Mutational analysis of a minibinder against Hibiscus fiber protein Fb17

The target is fiber protein Fb17 from Hibiscus, or possibly one domain of it, and the binder is an 85-residue minibinder. All structures are computed, and every statement about binding is inferred from them without any measurement.

Target sequence: MEIAASHPISNGCADGADILTKLEADEQSNVRLSDFAGLGGERRPVGKYNFPPLLHQIVKNITEVYGDVSAASRLSVSLTGEFYVVFCASIKEMSELRLEQVTENMILKWRDAIKDALRVRFKVDFAMEHLKKVTCAYIGLMERRKLDSMASKISNLEAQLSVGKAEYCKISEMSKIYIDAADEFTGKAVSWGIFESSY

Starting binder sequence: MKQQDKDYISDLILFSVNLPDEQMIKFANLMYKVMQSDDIIETFKELYKNDELTKDQLDLIYNNKIDKLSDDVREEFLKFYKEVS

In silico complex, binder last:
């Protein structure tokens, strides 16, 4: 049997719209170097900046695909390097995670790292566009989980209905003569029929 | 200088993006100078006496998670901050 659809509960879900709104919010940036693991140790040159060794491959990959994203920086080389390290750390963290491991706090941390780089004029719009895609995927995963939970509830209710129908049919069949006998007395005194002769 | 205190100054450099453009550049440059120094608090005192670091900038530092500094540096900073307030 086709189940008639009730009103959709969500037309974009409040939590999802809230996260996307936060990506564009004019909020204070709170990202710190300590928010990223493994950046200790002596920094070594890659191009005109010094990077933790852990970030060297990420820097090379960015440079190969997008060129010198820091070319128009508003800051001295030394200061630009500090922001480039944080930006690269955000990209490296993204490269190490699957969507199921992503949290809202991680998305906001990455937002701050990319936003800071943009503020100092890095050419990294591609990263913000990618973060928007990741955020939409994150919302989709959350919605899939809600749908899976509801499907499980529906399956359980369908099983209960099936059992109930079977039990109804079983009682109906096993008790037919008694139910028919009771129905014959419906609306009648218990003496009904006592004065009628059988054959 | 302890790495903990260097990391705090680096975080102040990152924080500078939250300031208006001219203030951002000035504050970031001052914090980089502090990060390169041997003694954070003595450098703050020196920059303040030379009118390079303003009271408003000290207020920014005071209000920026000062608990992340090592205990002895934090106490020394708070003592200095109280003197200039």
């Amino acid at each position: 049997m086709e189940i008639a659809a009730s009103h959709p509960i969500s037309n974009g879900c409040a939590d999802g719209a809230d996260i996307l709104t936060k990506l564009e919010a004019d909020e204070q940036s709170n990202v710190r170097l300590s928010d990223f693991a493994g950046l200790g140790g002596e920094r070594r040159p890659v191009g005109k900046y010094n990077f933790p060794p852990l970030l060297h491959q990420i820097v090379k990959n960015i440079t190969e695909v997008y060129g010198d994203v820091s070319a128009a920086s508003r800051l001295s080389v030394s200061l630009t390097g500090e922001f480039y390290v944080v930006f690269c750390a955000s990209i490296k963290e993204m490269s190490e995670l699957r969507l199921e491991q992503v949290t809202e706090n991680m998305i906001l941390k990455w937002r701050d790292a990319i936003k800071d780089a943009l503020r100092v004029r890095f050419k990294v719009d591609f990263a913000m566009e990618h973060l928007k895609k990741v955020t939409c995927a994150y919302i989709g995963l959350m919605e899939r989980r809600k749908l899976d939970s509801m499907a499980s509830k529906i399956s359980n209710l369908e099983a209960q209905l099936s059992v109930g129908k079977a039990e109804y049919c079983k009682i109906s069949e096993m008790s037919k003569i008694y139910i028919d006998a009771a129905d014959e007395f419906t609306g009648k005194a218990v003496s009904w029929g006592i004065f009628e002769s059988s054959y | 200088m302890k790495q903990q205190d260097k990391d705090y100054i680096s975080d102040l450099i990152l924080f500078s993006v939250n300031l208006p453009d001219e203030q951002m550049i000035k504050f970031a440059n001052l914090m980089y100078k502090v990060m390169q120094s041997d003694d954070i608090i003595e450098t703050f005192k020196e920059l303040y006496k030379n009118d390079e670091l303003t009271k408003d900038q000290l207020d920014l530092i005071y209000n920026n998670k000062i608990d992340k500094l090592s205990d002895d540096v934090r106490e020394e900073f708070l003592k200095f901050y109280k003197e200039v307030s």

The site on the target combines a hydrophobic helical surface (Leu33, Leu79, Phe83, Val86) with charged residues (Arg32, Arg74, Glu82, Asp116, Arg119) and a polar loop (Gln28, Ser29). The binder's first helix lays Ile13, Leu14 and Val17 on this surface, while Ser10, Asp11 and Asn18 form hydrogen bonds around it. Its second helix contributes Asp21, Met24, Ala28 and Tyr32. Each variant is made from, and compared with, the best design so far, termed the incumbent.

(1) The Ile9Ala variant is thought to bind the target better than the starting design. Neither side chain at this first-helix position makes lasting contact with the target, although binder Ile13 now also rests against target Glu82. Any benefit is probably indirect, perhaps reflecting alanine's preference for helices. The mutation is carried forward.

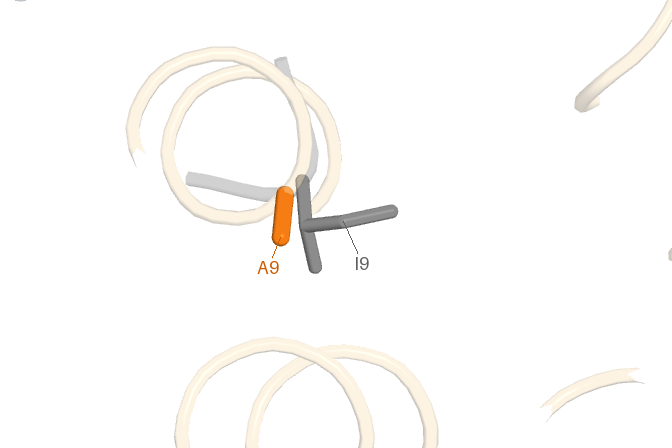
Close-up of Ile9Ala, with no target residue near enough to be drawn; in the close-ups, old side chains are gray, new ones orange and target residues blue. Dashes in these pictures mark polar contacts in a single prediction; the description keeps to bonds found in a majority of the models.

(2) In terms of binding, Val17Asn presumably makes the binder far inferior to the incumbent. Valine, in the first helix, lies against target Phe83, Asp116 and Arg119. Asparagine keeps these neighbours and adds hydrogen bonds to Asp116. The added bonds may not repay the cost of stripping water from an amide beside an aromatic ring.

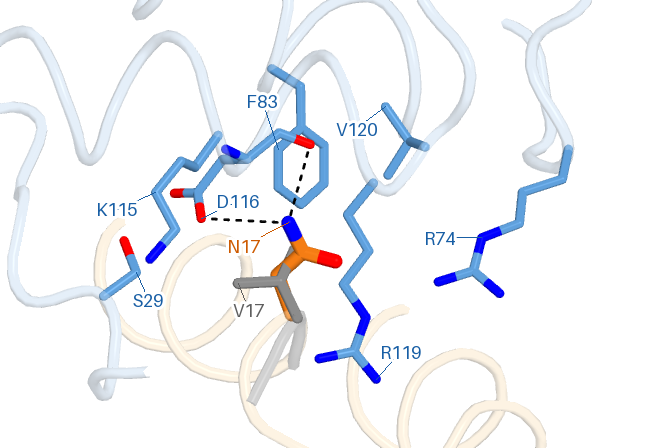
Val17Asn among target residues including Phe83, Asp116 and Arg119.

(3) The predicted change in binding for Phe15Ile/Asp21Thr is a large decrease. In the incumbent, Phe15 of the first helix only grazes target Gln28, whereas Asp21 of the second forms salt bridges with target Arg74 and Arg119. The variant cannot be placed reliably on the target. Losing the acid may contribute, but the two mutations cannot be separated.

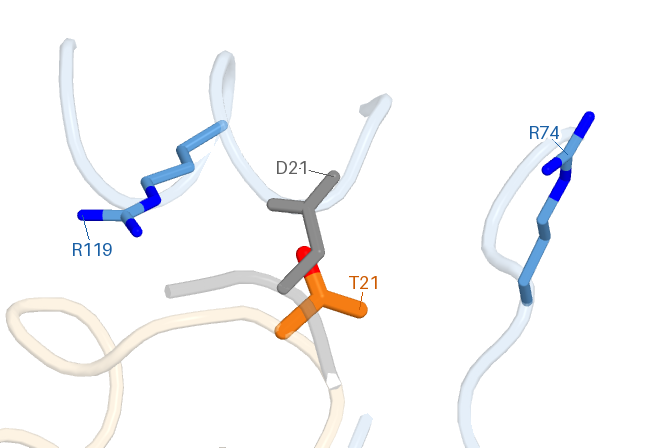
Asp21Thr beside target Arg74 and Arg119.

(4) The Leu14Ala/Tyr32Leu variant is expected to be less able to bind. Leu14 reaches target Arg32, Phe83 and Val86, of which alanine retains only Arg32. In the second helix, leucine preserves the tyrosine's contact with target Ser78 and Leu79 but cannot hydrogen-bond to Ser78. Either the reduced hydrophobic cover or the missing bond could be responsible.

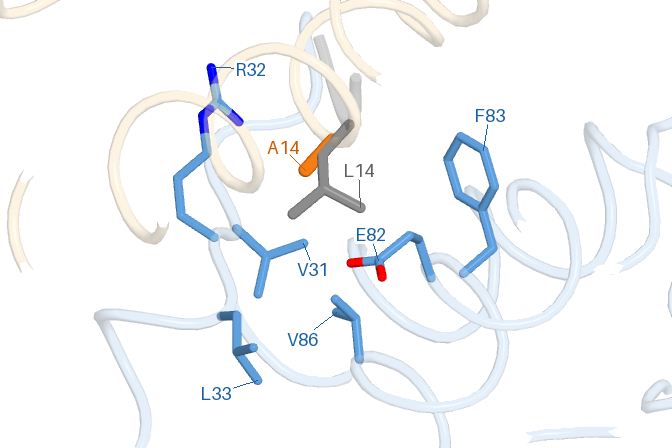
Leu14Ala with target Arg32, Leu33, Phe83 and Val86 among the surrounding residues.

(5) As a binder, Asp21Arg presumably falls far below the incumbent. The aspartate pairs with target Arg74 and Arg119, and with arginine in its place no dependable complex emerges. A long, positive side chain is probably repelled by these like charges.

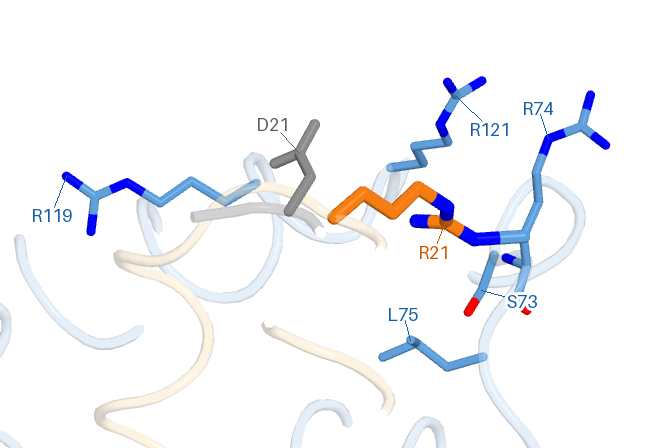
Asp21Arg near target Arg74, Arg119 and Arg121.

(6) For Pro20Phe, the computed effect is a large loss of binding. Pro20 lies in the loop between the first two helices and merely brushes target Arg119, and the variant's position on the target is uncertain. So slight a contact does not explain the loss, but proline's rigidity may shape the turn that presents neighbouring binder residues to this arginine.

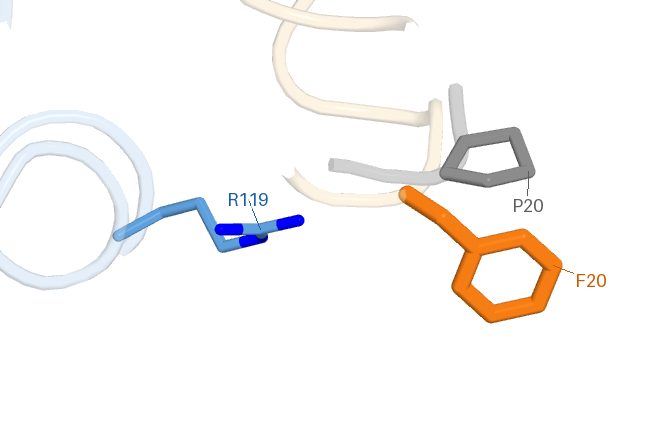
Pro20Phe next to target Arg119.

(7) The Leu14Met/Ile25Thr variant is thought to bind much less well. Methionine still meets target Phe83 and Val86 but no longer Arg32. Position 25, in the second helix, is marginal to the interface with either residue. Elsewhere, the hydrogen bonds from binder Ser10 to target Glu82 and from binder Asp11 to the backbone of target Leu33 disappear. The first helix seems to sit less well, through one mutation or both.

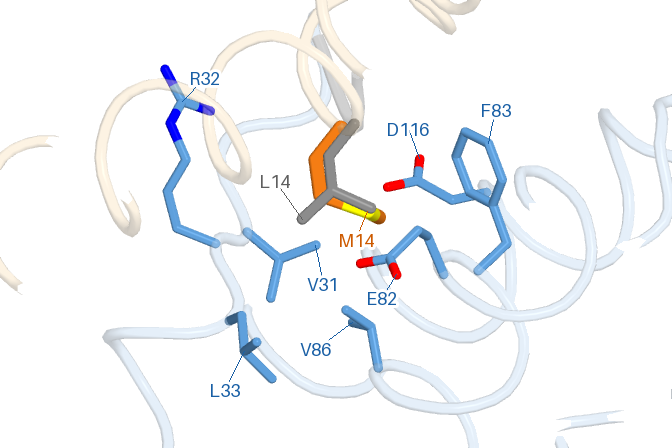
Leu14Met among target residues including Arg32, Phe83 and Val86.

(8) In binding the target, Ala28Gly/Tyr32His is predicted to be superior to the incumbent. Both second-helix positions largely withdraw from target Leu79, but histidine preserves the hydrogen bond to target Ser78, and binder Leu14 gains contact with target Glu82. Smaller residues may let the helices settle more favorably, although neither can be credited alone. Both mutations are carried forward.

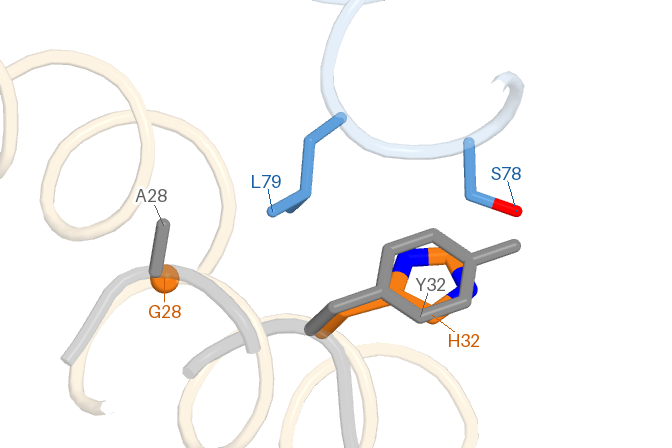
Ala28Gly/Tyr32His beside target Ser78 and Leu79.

(9) The modelled change in binding for Leu14Val is essentially none. Of the leucine's target partners, Arg32, Glu82, Phe83 and Val86, valine keeps only Val86. Meanwhile, binder Asp11 gains hydrogen bonds to target Ser34, and binder Phe15 meets target Arg32. These gains may offset both the shorter reach and a lost salt bridge between binder Asp21 and target Arg74. The incumbent keeps its leucine.

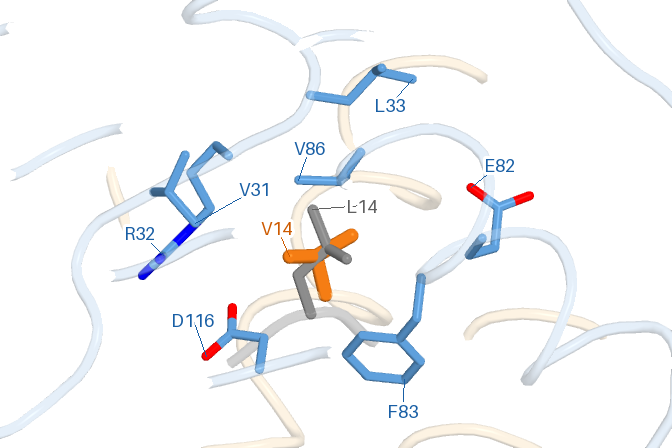
Leu14Val with target Arg32, Glu82, Phe83 and Val86 nearby.

(10) The Ser10Asn variant is expected to leave the binder far less able to bind. Both residues hydrogen-bond to target Glu82 from the first helix, but the more distant bond between binder His32 and target Ser78 is lost. The local contacts offer little explanation, though the larger side chain may shift the binder.

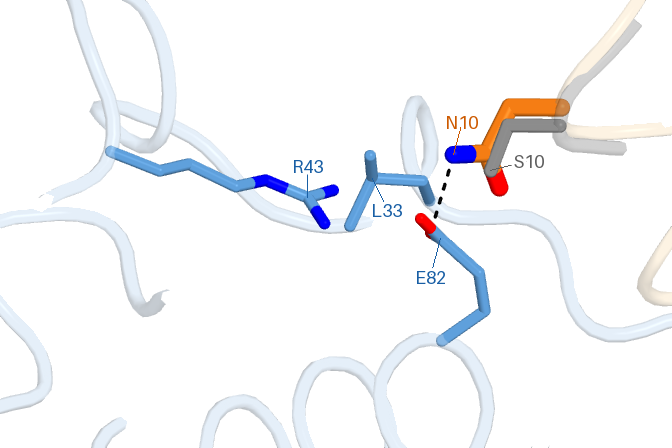
Ser10Asn near target Leu33, Arg43 and Glu82.

(11) In terms of binding, Asn18Tyr/Asp21Trp presumably ranks far beneath the incumbent. Asn18, at the end of the first helix, nestles against target Gln28 and Ser29 and hydrogen-bonds to the Ser29 backbone, while Asp21 faces the target's arginines. With aromatic rings at both positions, no credible binding arrangement is found. Excess bulk and lost polar contacts are plausible causes at either site.

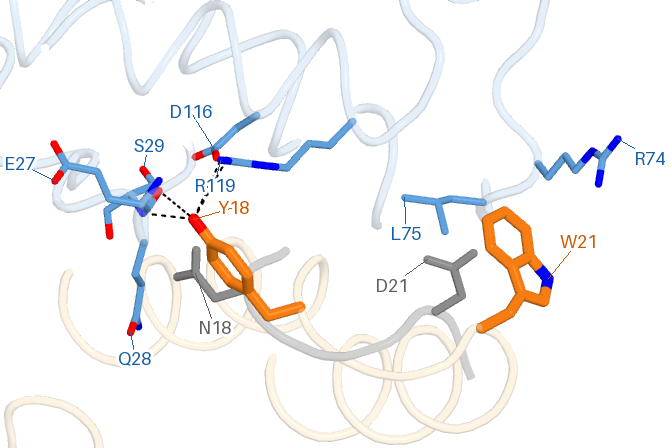
Asn18Tyr/Asp21Trp with target Gln28, Ser29, Arg74 and Arg119 among the residues drawn.

(12) The predicted change for Met35Lys/Lys68Leu is a large increase in binding. Met35, in the second helix, scarcely reaches target Glu82, whereas lysine forms a salt bridge with it, despite the nearby positive charge of target Arg43. Loop residue Lys68 has no persistent contact, but leucine leans against target Arg32. This exchange also removes a positive charge from a loop facing that arginine. Either mutation could account for the gain, and both are carried forward.

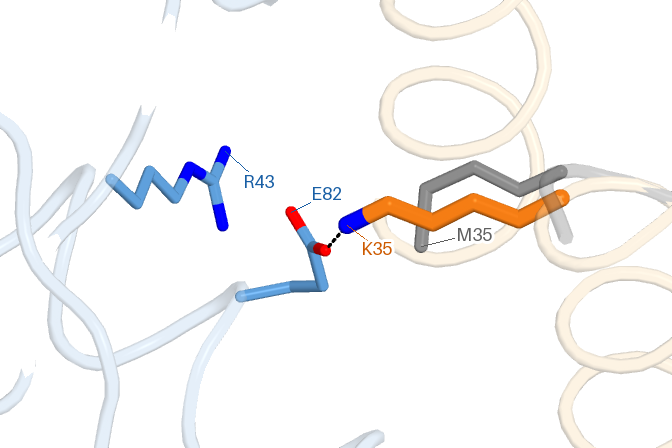
Met35Lys beside target Arg43 and Glu82.

(13) The Ser10Glu variant is thought to be much less able to bind. Glutamate still touches target Leu33, but replaces the serine's hydrogen bond to target Glu82 with an encounter between like charges. Binder Asp11 loses its bond to the Leu33 backbone, and binder Ile13 leaves target Leu79. Taken with the asparagine variant, this suggests a position with little room, where repulsion adds a further penalty.

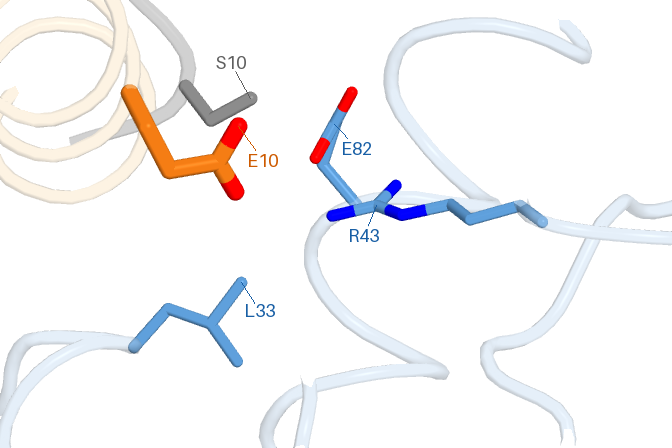
Ser10Glu with target Leu33, Arg43 and Glu82.

(14) As a binder, Val17Asp is predicted to be far inferior to the incumbent. The valine's seat against target Phe83, Asp116 and Arg119 gives way to a complex too uncertain to interpret. A carboxylate would be costly to bury and could repel Asp116. As with asparagine, a polar group appears ill suited here.

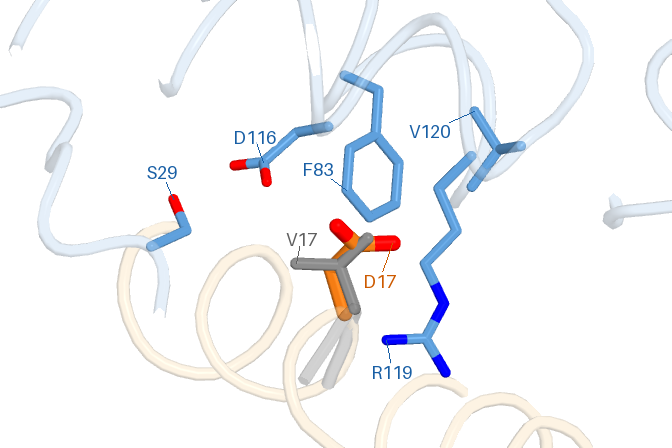
Val17Asp among target residues including Phe83, Asp116 and Arg119.

(15) For Asn18Leu/Asp21Ala, the computed change is a large drop in binding. Leucine cannot reproduce the asparagine's hydrogen bond to the backbone of target Ser29, and alanine cannot form salt bridges with target Arg74 and Arg119. The variant has no well-defined placement, and the contribution of each mutation remains unresolved.

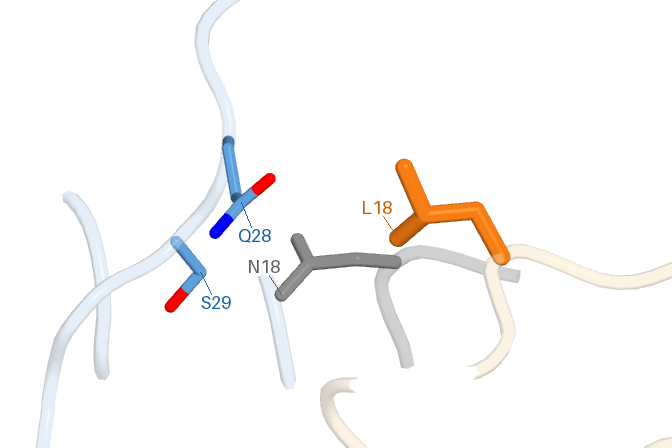
Asn18Leu beside target Gln28 and Ser29, with the variant laid onto the earlier design's pose.

(16) The Asp21Gln variant is expected to bind about as well as the incumbent. The salt bridges to target Arg74 and Arg119 vanish, and glutamine finds no stable partner. However, binder Met24, Ile25 and Asn64 gain contacts with target Val120, Leu75 and Arg32, respectively, which may compensate. The acid therefore seems dispensable in this background, and its removal alone need not explain the earlier losses. The incumbent is retained.

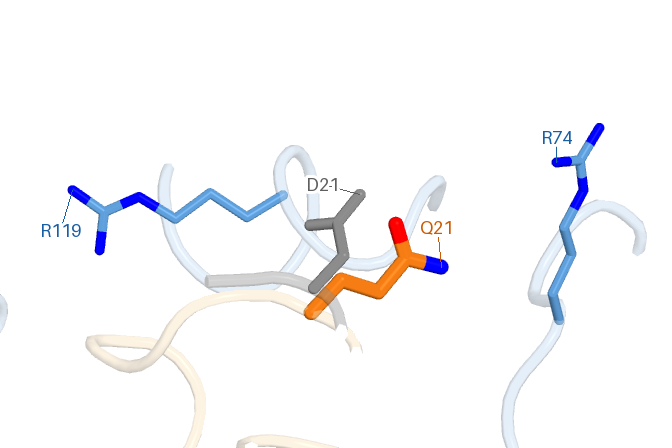
Asp21Gln near target Arg74 and Arg119.

The best design overall is variant 12, which carries Ile9Ala/Ala28Gly/Tyr32His/Met35Lys/Lys68Leu. It is predicted to bind far better than the starting design, and its interface is modelled with confidence.

Final binder sequence: MKQQDKDYASDLILFSVNLPDEQMIKFGNLMHKVKQSDDIIETFKELYKNDELTKDQLDLIYNNKIDLLSDDVREEFLKFYKEVS

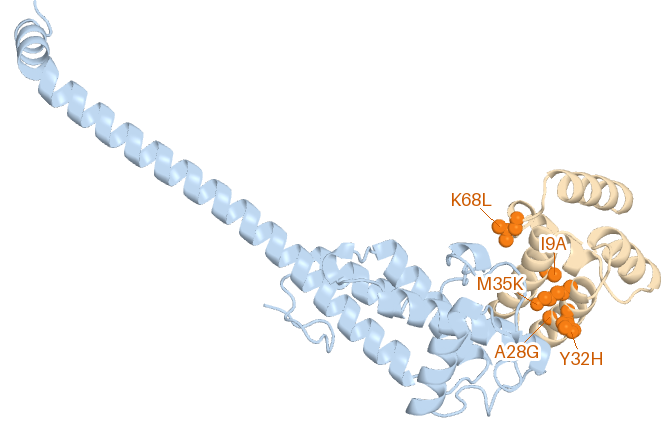
The whole final complex, with the target in pale blue, the binder in pale orange and the side chains that differ from the start as orange spheres.

Against this target, the predictions favor a helix that presents nonpolar side chains to Leu79, Phe83 and Val86, supplied here by binder Ile13, Leu14 and Val17. Binder position 14 accepts valine as well as leucine, whereas position 17 is best kept free of asparagine and aspartate. Target Glu82 is well served by a small hydrogen-bond donor at binder position 10, with serine preferred to asparagine or glutamate.

Around this core, the predictions favor keeping binder Asp11 and Asn18 against the target backbone at Leu33 and Ser29, although neither was varied alone. They also favor binder Gly28 together with His32, which bonds to target Ser78, and binder Lys35 together with Leu68, which engage target Glu82 and Arg32. Away from the interface, alanine is preferred to isoleucine at binder position 9. Facing target Arg74 and Arg119, binder position 21 suits aspartate or neutral glutamine. Arginine there is to be avoided, as is phenylalanine in place of the adjacent Pro20.